Biochemist: The target is a DinB family protein from Paenibacillaceae.

Target sequence: MEKKNFQPQAINSEILLRHWLGAIKYRFMTAISETERNFAAFDAGYGVRTPIEIVCHISQLLQNCYSTISGSPHVRLESKGWYEEAARLFDKIEQLDQVILQCLPDQSVIETLVQGPLTDVTSHLGQLTMLRRLAGTPVSHINYSQAMI

Starting binder: QYFFFANYDANKALKKIFKEVSDVLEDMKKNKNSKEDLKKLKKLYKQAKKLKDELLKKESNPLQKKEIKMMFHVIDGMVEDELEDVEDDDDDDD

Predicted starting complex, target first:
């Protein structure tokens, strides 16, 4: 028997997307917390991207989302050092958050971004935390549902 | 909602220092012998460290503490790498 605790309401896509970006930011901060420079090039073998390659790839996915929403041309990001890549990823999250505030796209565009690049970002963040464990520097246990974002 | 308000000034100040560090490092790539840039870089580092310590004392939110530490960690890593390179070059100067 279904409880009537939940009533379907119009979901504010802007608020939901911005909360998701906050969760991405939190997970990224966790995944790279207390890392040293040598983690950036950690080679897990088997064709797995290194942590710095993953971070750059995430930044590229976020940039692609920005370009899609803003209508700006595609930009291919150049590789940087570990700390510069981390700073860039934070900047790309902020940039995307601001363009969502300025011009939230139509639902079909939002669905594409959620289905593709934003989900890819989340998956790659999980890969980073797995690489922390494989490199012998595991992240501390975190209850993400209890995080204050 | 609280997190957006509680850290915006703090994070802005660290982001400003990060940008100033980035600008100095870019100038140092163009002008390898700039002792003024090294002095400015050291001053910015001290400011960032002091600001990080002050912000951590005031912040009770674990997520916001992580962001403060991470912002400083990035600045620290950028500055430390350049200082090592500059010291090597100083050894080569006559």

Every structure and binding outcome here is computed, and none is measured.

How would binding shift if the binder took on p.Phe18Tyr, p.Gly77Trp and p.Asp81Ile?

Structural biologist: It would likely weaken, and no reliable pose emerges. Originally, binder Phe18 rests on target Ala87, while the Gly77 backbone and Asp81 side chain both engage target Arg37. Isoleucine cannot keep that salt bridge, and tryptophan may crowd the site.

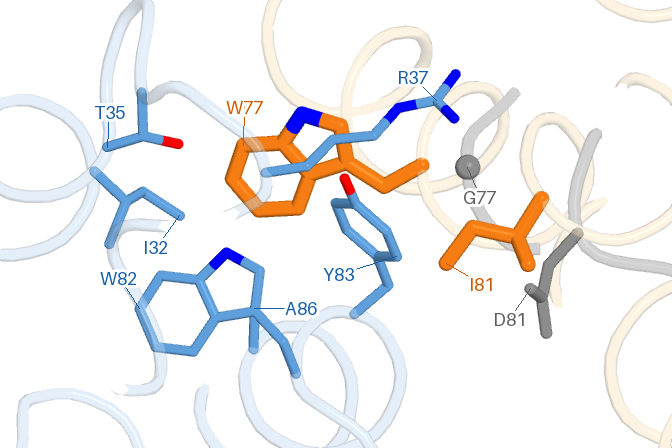
p.Gly77Trp and p.Asp81Ile near target Arg37 and Tyr83, with old side chains gray, new ones orange and target residues blue. Dashes in these pictures mark polar contacts in a single prediction; a bond that most other predictions lack is treated as absent in the text.

Biochemist: Is a candidate with p.Phe18Trp, p.His73Tyr and p.Gly77Gln likely to gain or lose affinity?

Structural biologist: Likely to lose it, again without a dependable pose. Binder His73 normally hydrogen-bonds to the target's Thr35 backbone and touches its Tyr83. All three replacements add bulk, so crowding is plausible.

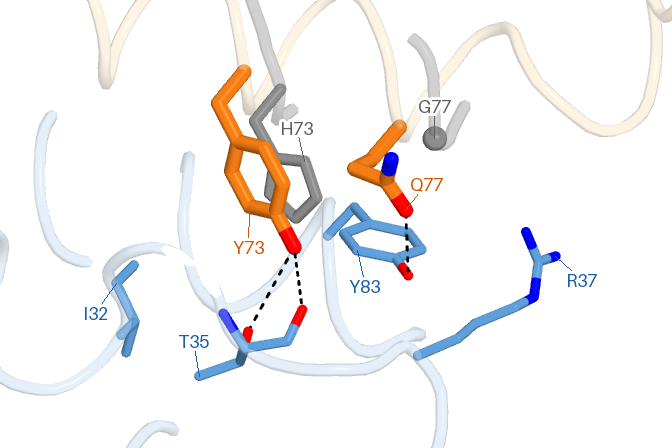
p.His73Tyr and p.Gly77Gln near target Thr35, Arg37 and Tyr83.

Biochemist: Any binding penalty from p.Lys15His, p.Lys66Gln and p.Gly77Asp?

Structural biologist: Yes, a predicted penalty, with placement uncertain. Binder Lys66 only grazes the target, but Lys15 pairs with target Glu94, which mostly neutral histidine would do poorly. Position 77 also acquires a side chain again.

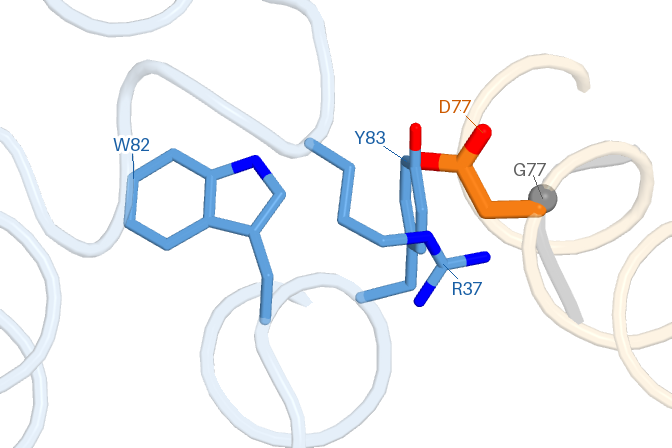
p.Gly77Asp near target Arg37 and Tyr83, overlaid on the parent's pose.

Biochemist: Good or bad for binding: p.Glu26Gln, p.Leu63Asp and p.Met70Trp?

Structural biologist: Good, by prediction, so this becomes the parent sequence. In helix 3, Met70 touched target Ile32, Ser33 and Phe90; tryptophan spreads across Phe28, Met29, Ile32, Ala86 and Phe90, a hydrophobic patch suited to a broad ring. Binder Asp63 gives up leucine's contact with target Ile149 but hydrogen-bonds to Tyr26 and the Met148 backbone. Binder position 26 makes no lasting contact. The pose also moves, so credit cannot be assigned.

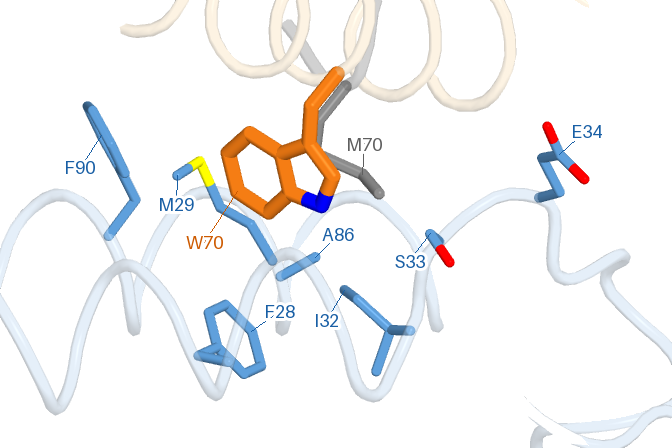
p.Met70Trp among target Phe28, Met29, Ile32 and Phe90.

Biochemist: What would p.Lys15Met, p.Glu67Arg and p.Asp81Arg do to binding?

Structural biologist: It would probably weaken sharply, leaving no credible pose. These binder positions form salt bridges with target Glu94, Lys25 and Arg37, respectively. Methionine removes one, and the arginines would put positive charge against the other two partners.

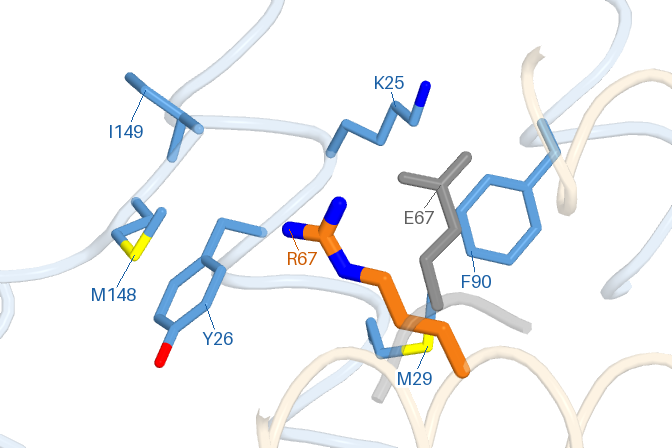
p.Glu67Arg near target Lys25, Met29 and Phe90.

Biochemist: Should affinity rise or fall with p.Asn61Asp and p.His73Gln?

Structural biologist: A steep fall is predicted, with the pose unresolved. Binder Asn61, in a loop, touches target Met148, and His73 bonds to the target's Thr35 backbone. A new charge or altered hydrogen bonding could matter, but these contacts hardly explain so large a loss.

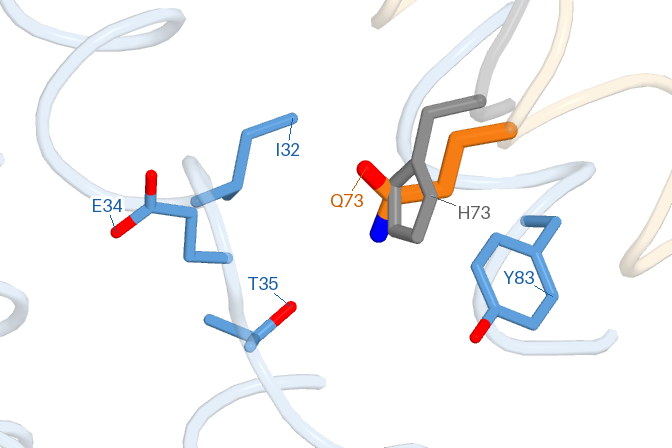
p.His73Gln near target Thr35 and Tyr83.

Biochemist: Is there a cost to p.Phe18Ser, p.Lys19Glu and p.Gly77Ala?

Structural biologist: Yes, a heavy predicted cost, and no trustworthy pose. Binder Lys19 has no regular partner, but serine would shrink Phe18's hydrophobic cover on target Ala87. Even alanine may crowd the backbone's approach to target Arg37, though position 77 never changes alone.

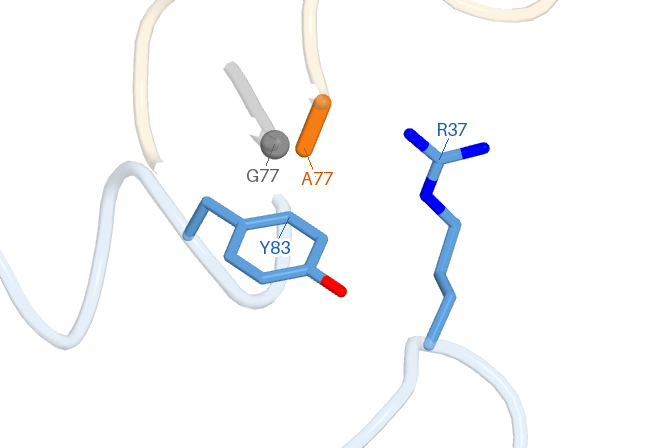
p.Gly77Ala near target Arg37 and Tyr83.

Biochemist: Are p.Phe5Lys and p.Phe18Glu good or bad for binding?

Structural biologist: Bad, as modelled. Binder position 5 loses only a glancing contact with target Lys25. Glu18 trades packing on target Ala87 for a place near negatively charged Asp91, which probably repels it. The binder shifts, and its Lys15 and Glu67 leave target Phe90.

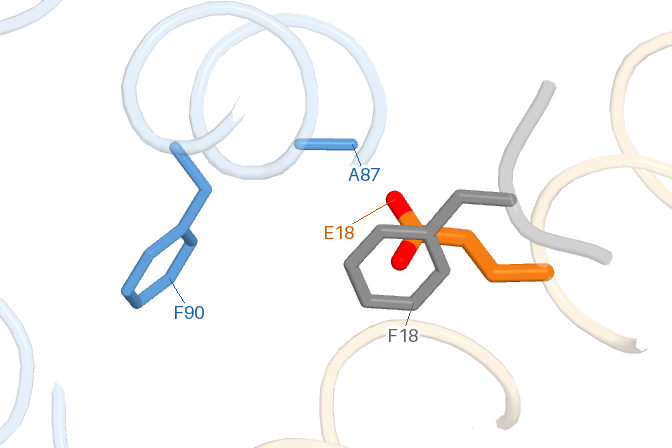
p.Phe18Glu near target Ala87 and Phe90.

Biochemist: How would binding respond to p.Phe5Leu, p.Lys66Met and p.Met78Ala?

Structural biologist: It would likely weaken greatly. Binder Leu5 finds no stable partner, while Met66 gains packing on target Tyr26 and Met29. However, Met78 lay against target Tyr83 and Glu84, and alanine scarcely reaches Tyr83. The pose moves and binder His73 loses its hydrogen bond. I suspect the shortened side chain at 78.

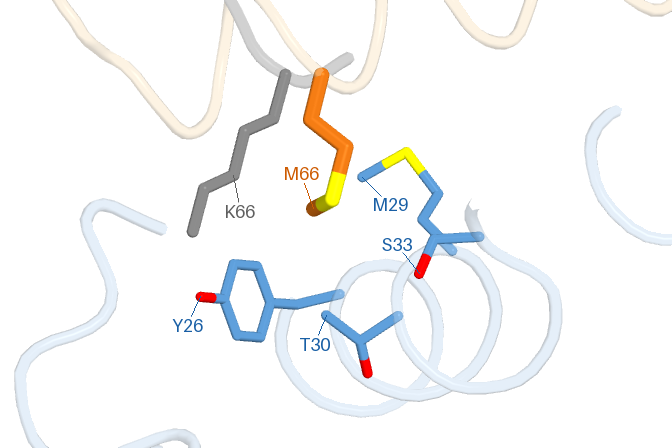
p.Lys66Met near target Tyr26 and Met29.

Biochemist: Would p.Phe3Asn with p.Lys66Phe gain or lose affinity?

Structural biologist: Likely gain, and both mutations join the parent sequence. Binder position 3 just brushes target Ile149 either way. Lys66 hardly reached target Tyr26, whereas phenylalanine covers Tyr26, Met29, Thr30 and Ser33. That added packing seems the likelier cause. Binder Trp70 also gains a hydrogen bond to the target's Met29 backbone.

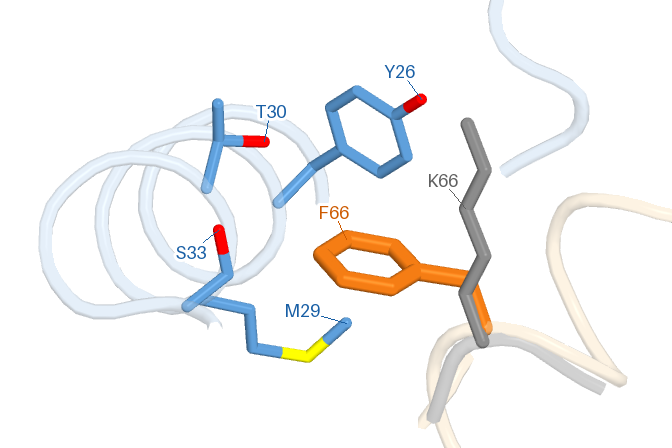
p.Lys66Phe against target Tyr26, Met29, Thr30 and Ser33.

Biochemist: Any penalty from p.Phe5Lys, p.Lys29Asn and p.Phe66Asp?

Structural biologist: Yes, a severe one is predicted, with no convincing pose. Binder Phe5 now rests on target Gly22 and Lys25, and Lys29 pairs with target Glu84. Both interactions are at risk, and Asp66 would put a small charged group on a patch that an aromatic ring covered.

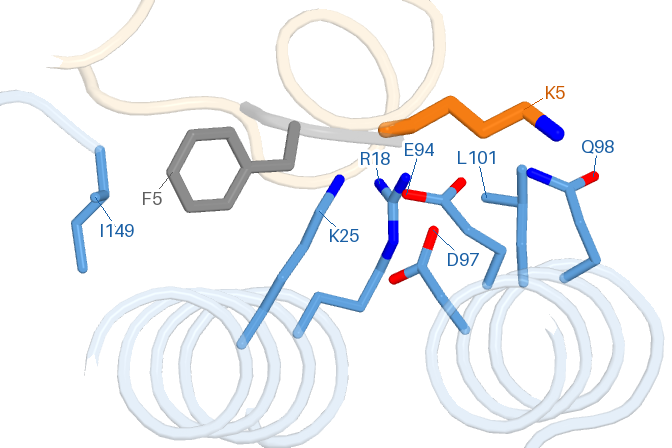
p.Phe5Lys near target Lys25 and Glu94, overlaid on the parent's pose.

Biochemist: Good or bad: p.Phe5Val, p.Val74Ala and p.Met78Gln?

Structural biologist: Very bad, by prediction, and the binder cannot be placed reliably. Its Val74 and Met78 together cover target Tyr83, Glu84, Ala86 and Ala87. Shrinking one and making the other polar probably erodes that packing, while Val5 offers less surface than phenylalanine.

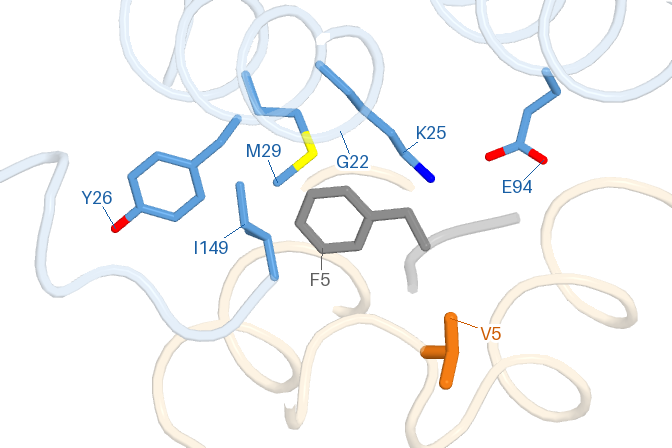
p.Phe5Val near target Gly22 and Lys25, overlaid on the parent's pose.

Biochemist: How would binding shift with p.Phe5Arg, p.Asn61Glu and p.Asp81Ala?

Structural biologist: It would probably not shift, so the parent sequence stays. Binder position 5 moves from target Gly22 and Lys25 to Ile149, and position 61 still touches target Met148. Ala81 loses the salt bridge to target Arg37, and binder Lys29 loses its bridge to Glu84. Apparently neither is indispensable here.

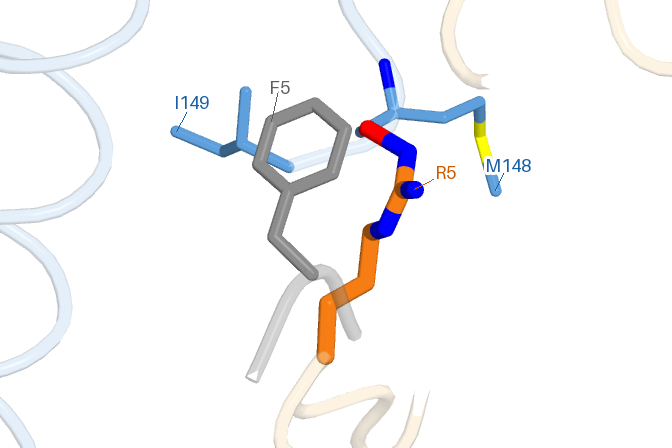
p.Phe5Arg near target Met148 and Ile149, with the parent overlaid on the new pose.

Biochemist: Is affinity likely to rise or fall with p.Phe18Met, p.Asn61Met and p.His73Met?

Structural biologist: Likely to rise, making this the parent sequence. Binder Met18 keeps phenylalanine's packing on target Ala87 and Phe90. Met61 lets go of target Met148, and Met73 gives up the bond to target Thr35, only skimming Ile32 and Tyr83. The contacts don't explain the gain, but that hydrogen bond appears optional.

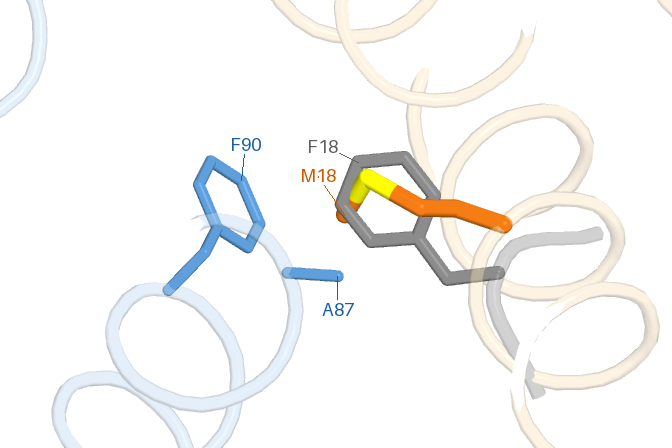
p.Phe18Met against target Ala87 and Phe90.

Biochemist: Do p.Leu25Ser and p.Phe66Trp carry a penalty?

Structural biologist: None is predicted, and no bonus either, so neither is kept. Binder Ser25 adds a hydrogen bond to target Glu84, which leucine simply touched, but binder Asp81 and Glu82 now sit near that same negative charge. Trp66 covers target Tyr26, Met29 and Thr30 just as phenylalanine did.

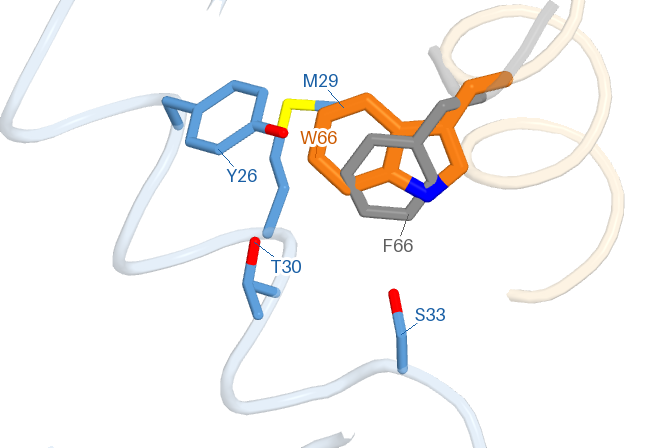
p.Phe66Trp against target Tyr26, Met29 and Thr30.

Biochemist: Good or bad for binding: p.Ser22Tyr and p.Leu25His?

Structural biologist: Neither, as computed, and the parent sequence stands. Binder Tyr22 leans on target Glu84, which serine hardly reached, and His25 adds a hydrogen bond to it. Such bonds may do little more than replace those Glu84 makes with water.

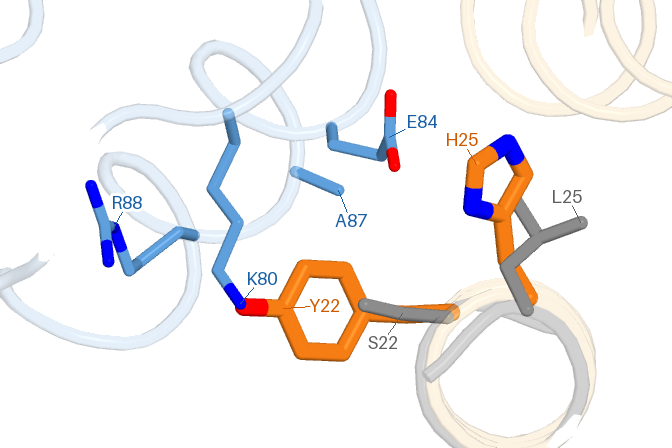
p.Ser22Tyr and p.Leu25His near target Glu84.

Biochemist: What happens to binding with p.Gln1Trp and p.Met78Asn?

Structural biologist: It would likely weaken drastically, with no secure pose. Binder Gln1 has no consistent contact, whereas Met78 lies across target Tyr83, Glu84 and Ala87. Short, polar asparagine probably cannot fill that space, consistent with the alanine and glutamine candidates.

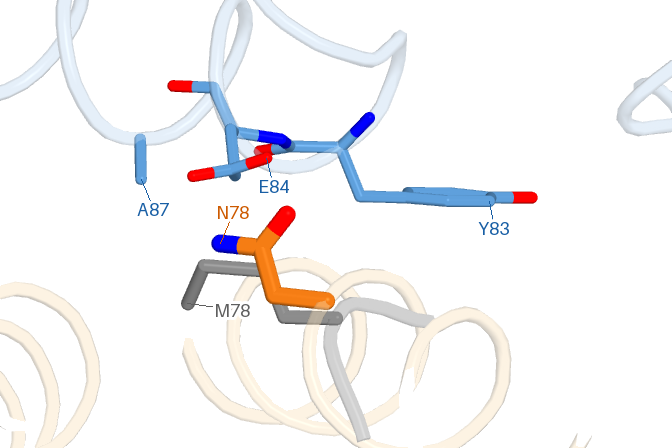
p.Met78Asn near target Tyr83, Glu84 and Ala87, overlaid on the parent's pose.

Biochemist: Which design is best overall?

Structural biologist: The one carrying p.Phe3Asn, p.Phe18Met, p.Glu26Gln, p.Asn61Met, p.Leu63Asp, p.Lys66Phe, p.Met70Trp and p.His73Met. Its interface is confidently modelled, and it is predicted to bind far better than the starting binder.

Final sequence: QYNFFANYDANKALKKIMKEVSDVLQDMKKNKNSKEDLKKLKKLYKQAKKLKDELLKKESMPDQKFEIKWMFMVIDGMVEDELEDVEDDDDDDD

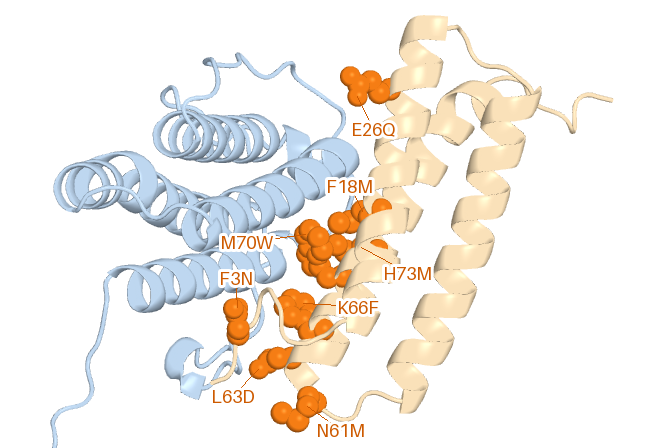
The final complex, with the target pale blue, the binder pale orange and mutated side chains as orange spheres.

Biochemist: So what does this target want from a binder?

Structural biologist: The predictions favor hydrophobic packing led by helix 3, though mutations always came in groups, so individual roles are inferred. The binder does best with an aromatic ring at 66 over target Tyr26 and Met29, tryptophan at 70 against target Phe28, Ile32 and Phe90, and Val74 and Met78 over target Tyr83 and Ala87. Methionine or phenylalanine suits position 18.

Around that core, the favored designs keep binder Lys15 opposite target Glu94, Glu67 opposite target Lys25, and Asp63 bonded to the target's Met148 backbone. Binder positions 22 and 25 tolerate substitution, and Asp81's salt bridge can be spared.

The predictions argue against replacing binder Gly77, putting small or polar residues at 18 or 78, placing aspartate at 66, and facing the target's Lys25, Arg37 or Asp91 with a like charge.